Nanobody design against an acyl-CoA thioesterase from Desulfuromonadales

Target sequence: MTRSMSLTVRYAETDAQGIVHHSRYLIWFEEGRSDFLRQQGLHYRDFEKAGYFIVVAEAEVKYRAPALYEDVVTVETTLVRMRGKVIEFSYRASNEAGTLLAEGRTRHVVLGPDRRPTPLPDSLLEAIGVPAEVVETA

Starting nanobody: EVQLQESGGGLVQAGGSLRLSCAASGSISIILTEGWYRQAPGKQREVVAVIIVGRYIYYVDSVKGRFTISRDNAKNTVYLQMNSLKPEDTAVYYCNVDDLSYGDEEEWGKGTLVTVSS

Folding the sequences together gives this model.
């Protein structure tokens, strides 16, 4: 399941070499995850009210081409895997010309009220609308 | 498989201190959580202190300001420094580690008894 959002690169996001600083992609990927959930009618706060916390355990970015001030960047966020207590997203950032700027992957742990890794309850899984191909069966 | 070895439990007077150690052996990928839980007789096991993804630290309210969790990466060991101990801290203390493997297996130590006398 893939959702997209777009942003315009701000001057403050560029570095001294005139391109987007490499760290900004992690922020854009976080925005992509938040937008992904919003398109499903959810917010991270909804999980927290139920006693669940989703924490980034690993982040990876591969840089393919520079992004420039005032580029319009589309971030495609894909839910790749949801198995038990671990959630995996992938990302593709591209410009208006369709050039791939960066790709990424994040792995997240779901924590329950006891602060242990635990699967999300079925009600939250259903609210996300997880396709069968991303859910591992026993 | 990860194997956990707890140590440091014992009998101590109220107001005293103990330091628990949990040494981990075996192959570990990315640690998701590692920490200490306790179980008093007739009660459910409860969280005491947990390090989450190597960055966030959680303490149950009853131990905040008295207990400190820490990690020695070189020794692959997690510590629980327990100060200002109270009789209600009496329990078996368990070490637990969960990592980013798809085995869905968590590892628990055998437990170490802490007894706090008044």

The site on the thioesterase combines strands and loops. The strands present nonpolar side chains, including Val55, Ala57, Val86, Val109 and Leu111, alongside the charged Glu58, Arg83, Glu88 and Arg107. The loops supply Lys85 and the stretch from Pro113 to Pro117, which includes Asp114, Arg115 and Arg116.

All structures and binding effects here are predictions from modelled interfaces, and none has been measured. Residues are numbered sequentially along each chain, not by an antibody scheme. Every replacement is in the nanobody, and each round is compared with the parent, the best design so far.

Round 1 makes Tyr56Gly in CDR2, and the result is a large predicted loss. In the parent, the tyrosine rests against the target's Val55. With glycine, the nanobody can no longer be placed confidently on the target. Glycine removes the whole side chain and loosens the backbone, so either lost packing or a less ordered loop could be responsible. The parent stays.

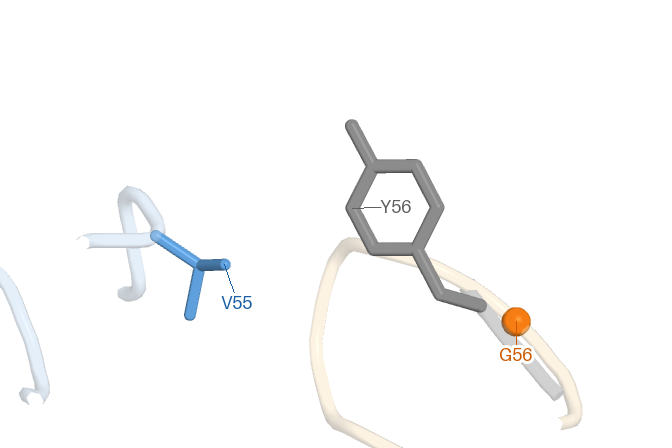
Tyr56Gly beside the target's Val55, with the old side chain in gray, the new one in orange and target residues in blue. Throughout, dashed lines are the polar contacts of just the one model drawn; only those that persist from model to model count as bonds in the text.

Round 2 combines Tyr58Asp in CDR2 with Asp98Gln in CDR3, a pair strongly disfavored by the calculation. The parent's Tyr58 lies against the target's Arg115, while its Asp98 forms a salt bridge with the target's Lys85 and touches Pro117. The variant has no reliable modelled pose, so neither its new contacts nor each replacement's share of the loss can be read. Both are dropped.

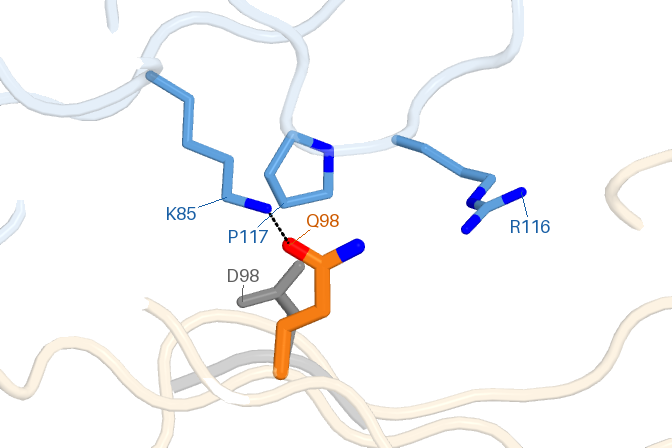
Asp98Gln with the target's Lys85, Arg116 and Pro117.

In round 3, Val53Ala and Tyr58Gln, both in CDR2, are predicted to destabilize the complex severely. The nanobody's Val53 had covered the target's Val55 and Ala57, and its Tyr58 had leaned on the target's Arg115. Again the placement becomes uncertain. Both replacements remove nonpolar surface, a plausible cause, though their effects cannot be separated. The starting design remains the parent.

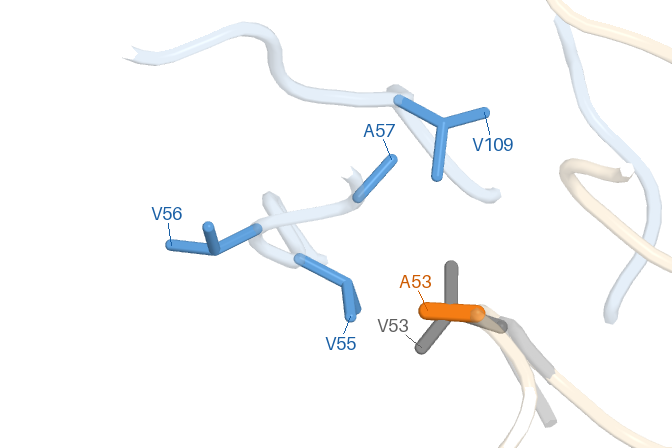
Val53Ala with the target's Val55, Val56, Ala57 and Val109.

Round 4 tries Ile30Arg in CDR1 and gives a predicted gain. The isoleucine only grazed the target's Glu58, whereas arginine forms a salt bridge with it. A long, positive side chain seems to suit this acidic spot well enough to outweigh the like charge of the target's nearby Arg107. Arg30 is carried forward.

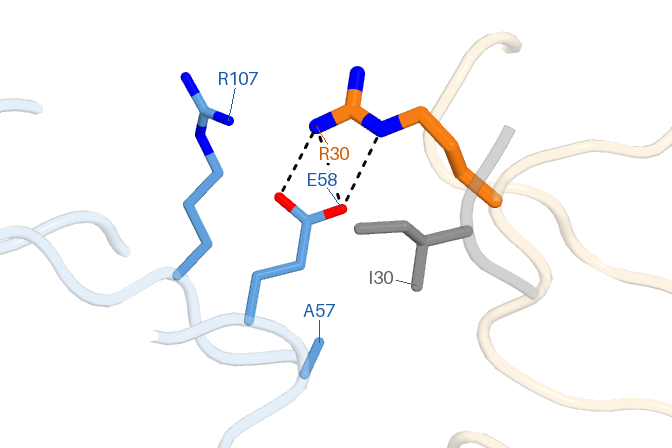
Ile30Arg with the target's Ala57, Glu58 and Arg107.

Round 5 pairs Arg55His with Tyr56Phe in CDR2, and together they are predicted to impair binding. The nanobody's Arg55 had donated a hydrogen bond to the backbone of the target's Val56, but the shorter histidine finds no lasting contact. Phenylalanine still packs against the target's Val55, as tyrosine did. The missing hydrogen bond is the visible difference, although removing the tyrosine hydroxyl may also matter. Neither is kept.

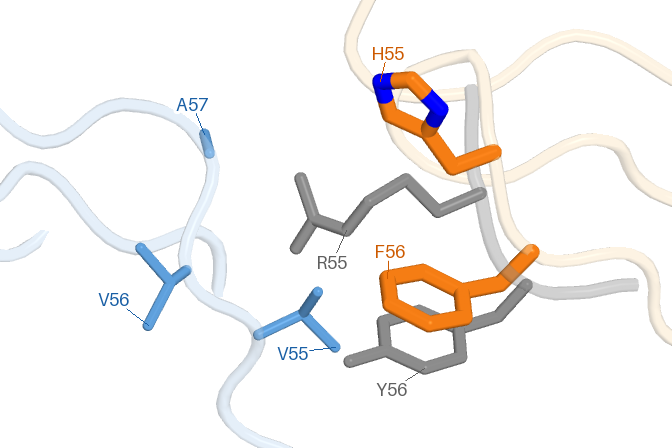
Arg55His and Tyr56Phe with the target's Val55, Val56 and Ala57.

Round 6 brings Leu32Ile in CDR1 and Asp98Asn in CDR3, which the calculation favors. Isoleucine retains leucine's contact with the target's Val109. Asparagine stays against the target's Pro117 but gives up the salt bridge and packing with Lys85. Elsewhere, the nanobody's Arg30, Thr33 and Ile52 gain packing against the target's Glu58, Leu111 and Val55, respectively, while its Leu100 leaves the target's Val86. A better overall fit may more than repay the lost charge pair. Both replacements enter the parent, with the credit undivided.

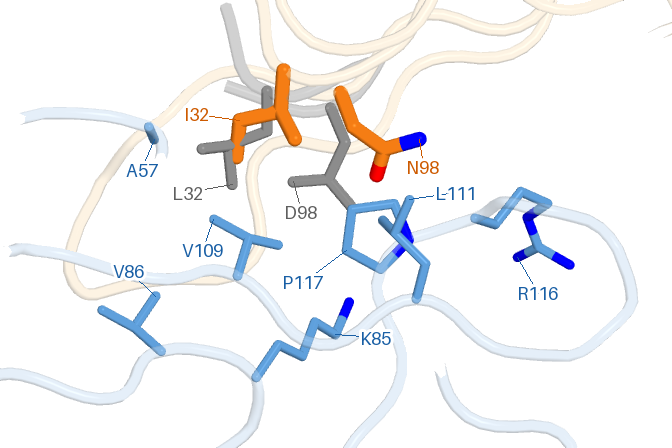
Leu32Ile and Asp98Asn amid target residues including Lys85, Val109, Leu111 and Pro117.

In round 7, Ile52Val in CDR2 and Glu106Asp in CDR3 produce a predicted loss. Ile52 had spanned the target's Val55, Leu111 and Arg115, and the smaller valine no longer reaches Arg115. Aspartate preserves glutamate's salt bridge with the target's Arg116. The nanobody's Asp104 gains a backbone hydrogen bond to the target's Lys85, but its Arg30 loses packing against the target's Glu58. Thinner packing may explain the result, though the shorter acid could contribute. The parent is unchanged.

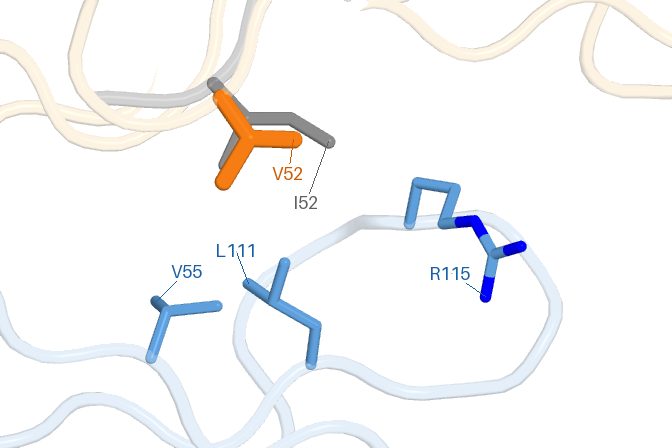
Ile52Val with the target's Val55, Leu111 and Arg115.

Round 8 tests Asn98Val alone, and it is predicted to destabilize the complex. Valine touches the target's Pro117 just as asparagine does. The differences appear in the nanobody's CDR1, where Arg30 and Thr33 lose their packing against the target's Glu58 and Leu111. The branched side chain may shift how the loops sit. Asn98 stays.

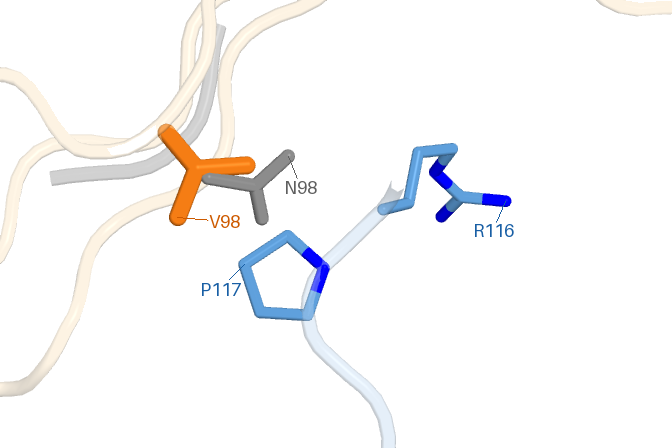
Asn98Val with the target's Arg116 and Pro117.

Round 9 makes Thr33Ser in CDR1, a replacement disfavored by the calculation. Threonine packs against the target's Leu111 and Pro117, while serine merely brushes Pro117. The nanobody's Ile32 picks up contact with that proline, but its Val50 and Ile52 come away from the target's Arg115 and Val55. Threonine's methyl group appears to fill a useful nonpolar space, and Thr33 is retained.

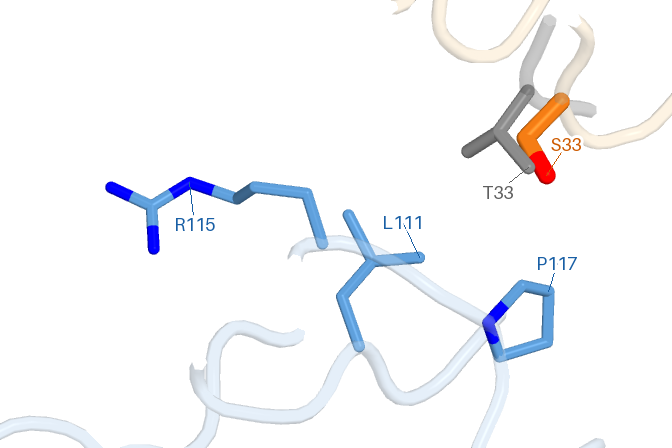
Thr33Ser with the target's Leu111, Arg115 and Pro117.

For round 10, Val53Met together with Tyr58Gln is predicted to impair binding. Methionine contacts the target's Ala57, as the parent's valine does, and gains no further partner. Glutamine exchanges the ring's packing on the target's Arg115 for a hydrogen bond. The nanobody's Val47 and Ile52 also lose their contacts with the target's Asp114 and Val55. A hydrogen bond may be poor compensation for a broad ring against arginine, but the methionine could share the blame. Both are set aside.

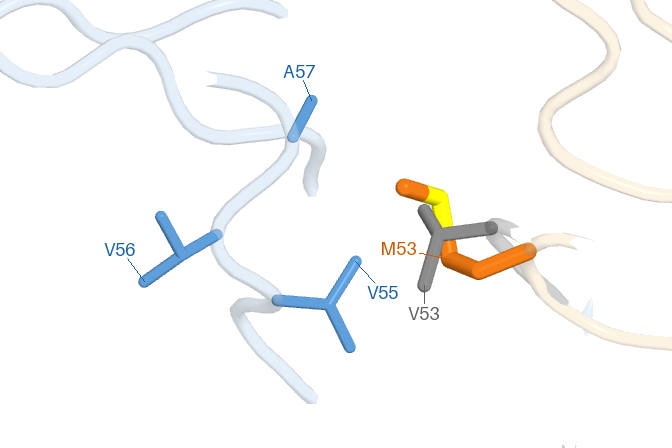
Val53Met with the target's Val55, Val56 and Ala57.

Round 11 combines Ile52Phe with Glu106Asp, for a large predicted loss. Phenylalanine keeps the contacts with the target's Leu111 and Arg115 but misses Val55, and aspartate again pairs with the target's Arg116. The nanobody's Arg30 and Thr33 lose packing against the target's Glu58 and Leu111. Since round 7 had the same parent and the same aspartate, the deeper loss points to phenylalanine fitting worse than valine, perhaps because its rigid ring is too bulky here. The parent stands.

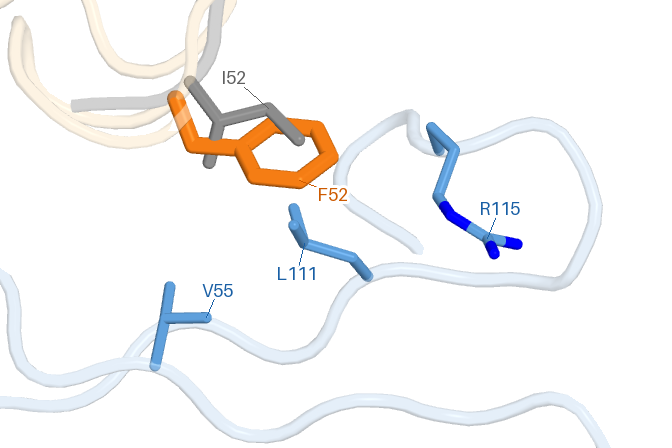
Ile52Phe with the target's Val55, Leu111 and Arg115.

In round 12, Arg30Ile and Asn98Val are strongly disfavored by the calculation. Restoring isoleucine removes the salt bridge and leaves only a glancing contact with the target's Glu58, while valine remains on the target's Pro117. Asn98Val alone cost less in round 8, so the extra loss supports the value of Arg30. Neither replacement is kept.

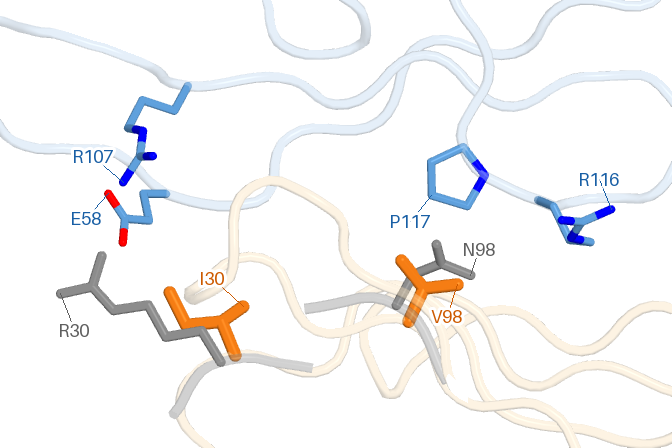
Arg30Ile and Asn98Val with the target's Glu58, Arg107, Arg116 and Pro117.

Round 13 introduces Asn96Asp and Tyr102Glu in CDR3, leaving predicted binding essentially unchanged. Aspartate turns a marginal contact with the target's Arg116 into a salt bridge. Where tyrosine lay against the target's Arg81, glutamate forms salt bridges with Arg81 and Arg83 and packs against Arg83 and Val86. The nanobody's Val53 meanwhile loses the target's Ala57. The new charge pairs bring no net benefit, possibly because pulling charged groups out of water is costly. The parent is retained.

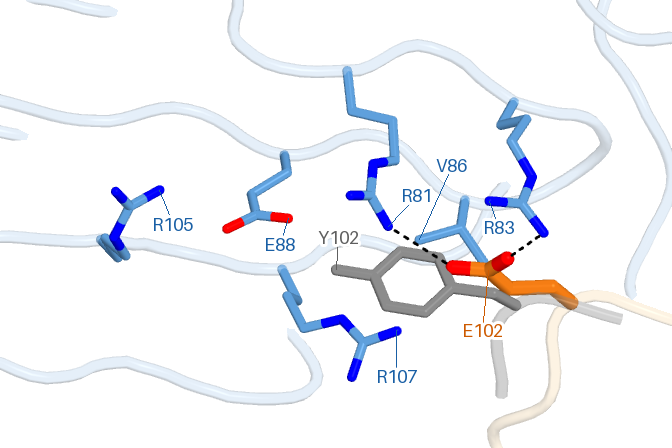
Tyr102Glu amid target residues including Arg81, Arg83 and Val86.

Round 14, with Arg55Tyr in CDR2 and Asn96Ala in CDR3, yields a predicted loss. In this parent, the nanobody's Arg55 and Asn96 only skim the target's Val56 and Arg116, respectively, and neither new side chain holds a contact. The nanobody's Arg30 also loses packing against the target's Glu58. These small differences do not clearly explain the result, and both replacements are discarded.

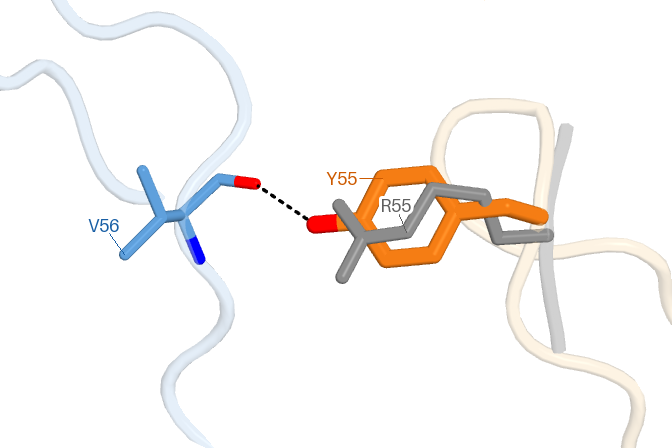
Arg55Tyr beside the target's Val56.

In round 15, Glu106Pro is predicted to destabilize the complex. Proline cannot maintain glutamate's salt bridge with the target's Arg116 and makes no persistent contact. The nanobody's neighboring Glu105 takes over the pairing, but its Thr33 slips off the target's Pro117. The substitute bridge is apparently insufficient, and proline may also constrain the backbone unhelpfully. Glu106 stays.

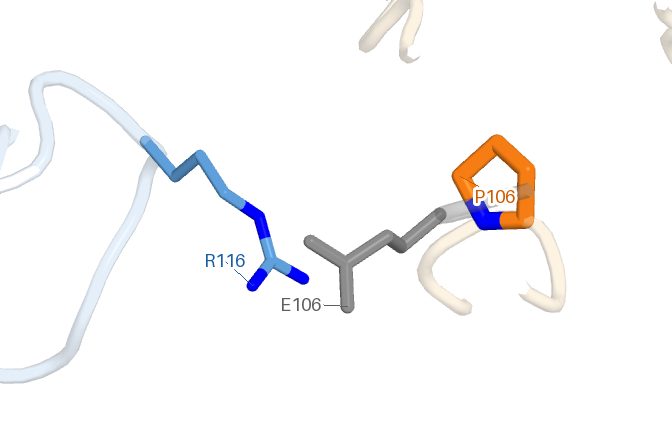
Glu106Pro beside the target's Arg116.

Round 16 makes Leu100Ala and Ser101Leu in CDR3, a pair predicted to improve binding. The old leucine had only light contact with the target's Arg107 and Val109, and the serine with Val86. Now alanine sits against the target's Lys85 and Pro117, and the new leucine packs against Glu58, Val86 and Arg107. The nanobody's Tyr102 adds a hydrogen bond to the target's Glu58. Moving the bulk one position along seems to aim it at the strand surface, where the nonpolar stems of charged side chains also offer packing. Both are carried forward.

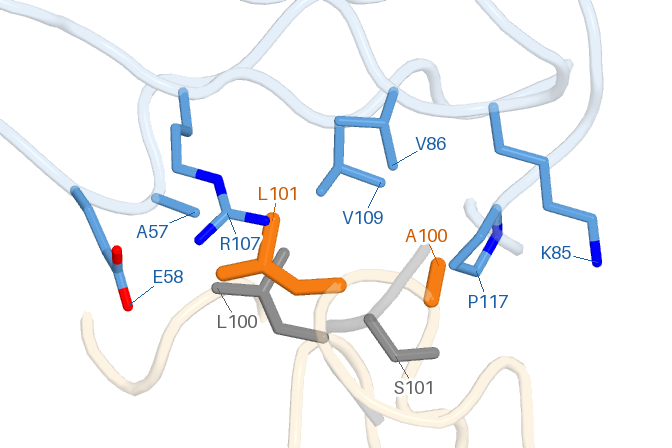
Leu100Ala and Ser101Leu amid target residues including Glu58, Lys85, Val86, Arg107 and Pro117.

Round 17 joins Val53Leu with Asn98Val, and the calculation shows no clear preference. Leucine extends valine's contact with the target's Ala57 to include Val55, while Val98 stays on the target's Pro117. The nanobody's Arg30 gains a hydrogen bond to the backbone of the target's Ala57, and its Tyr56 and Tyr102 gain packing on the target's Val55 and Arg83. Its Thr33, Ile52 and Ala100, however, lose the target's Leu111, Val55 and Pro117, respectively. Given round 8, a helpful leucine may be offsetting a costly valine. The parent does not change.

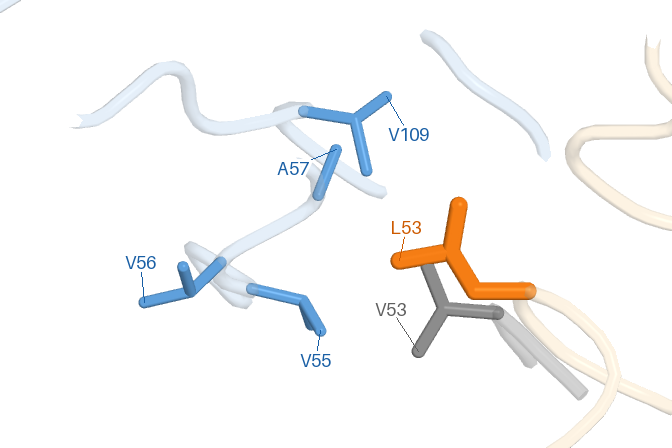
Val53Leu with the target's Val55, Val56, Ala57 and Val109.

Round 18 pairs Val53Leu with Glu105Thr in CDR3 and delivers a predicted gain. Leucine again covers the target's Val55 and Ala57, whereas position 105 has no stable target contact before or after. The nanobody's Tyr56 gains packing on the target's Val55, and its Tyr102 packs on the target's Val86 and hydrogen bonds to Glu88. The nanobody's Thr33, Ile52 and Ala100 lose the same contacts as in round 17. Leucine's longer reach is a plausible source of the gain, but it is never tested alone, and threonine may act indirectly. Both are kept.

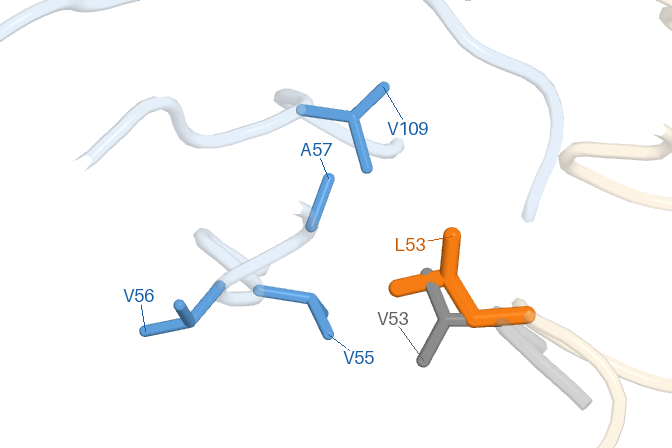
Val53Leu shown against the target's Val55, Val56, Ala57 and Val109.

This last parent is the best design overall, with a confidently modelled interface and a large predicted gain over the start. It carries Ile30Arg, Leu32Ile, Val53Leu, Asp98Asn, Leu100Ala, Ser101Leu and Glu105Thr.

Final nanobody: EVQLQESGGGLVQAGGSLRLSCAASGSISRIITEGWYRQAPGKQREVVAVIILGRYIYYVDSVKGRFTISRDNAKNTVYLQMNSLKPEDTAVYYCNVNDALYGDTEEWGKGTLVTVSS

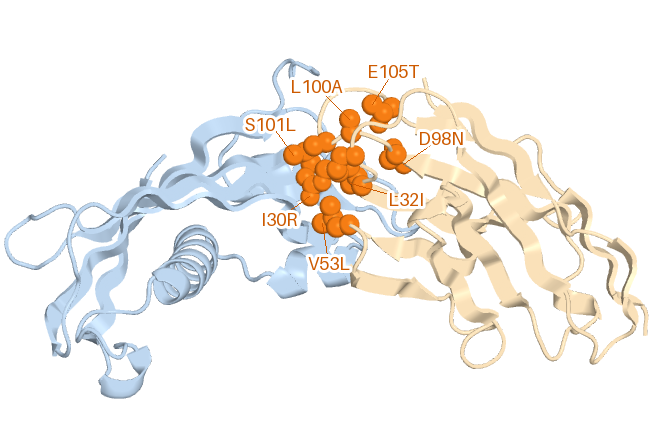
The whole final complex, with the target in pale blue, the nanobody in pale orange and the side chains that differ from the start as orange spheres.

On this target, the predictions favor well-fitted nonpolar packing supported by selected charge pairs. Against the target's Val55, Ala57, Val109 and Leu111, they favor aliphatic side chains at nanobody positions 32, 52 and 53 and a ring at 56. The target's Pro117 takes the nanobody's Thr33 and Asn98, while the target's Val86 and Arg107 take Leu101 and Tyr102, with a small residue before them at 100. The preferred charges are the nanobody's Arg30 facing the target's Glu58 and its Glu106 facing the target's Arg116. Along the target's Asp114 to Arg116 loop, the modelled interface also relies on the nanobody's Val50, Tyr58 and framework residues Tyr37, Val47 and Trp108.

The calculation disfavors trimming nanobody positions 33 and 56, a bulky ring at 52 and proline at 106, and valine at 98 appears in no improved design. Variants that shrink position 52 or 53, or replace Arg55 or Tyr58, also fare worse, though always alongside another replacement. Extra salt bridges with the target's arginines bring no predicted gain where tried, so a new charge pair is best judged together with the packing around it.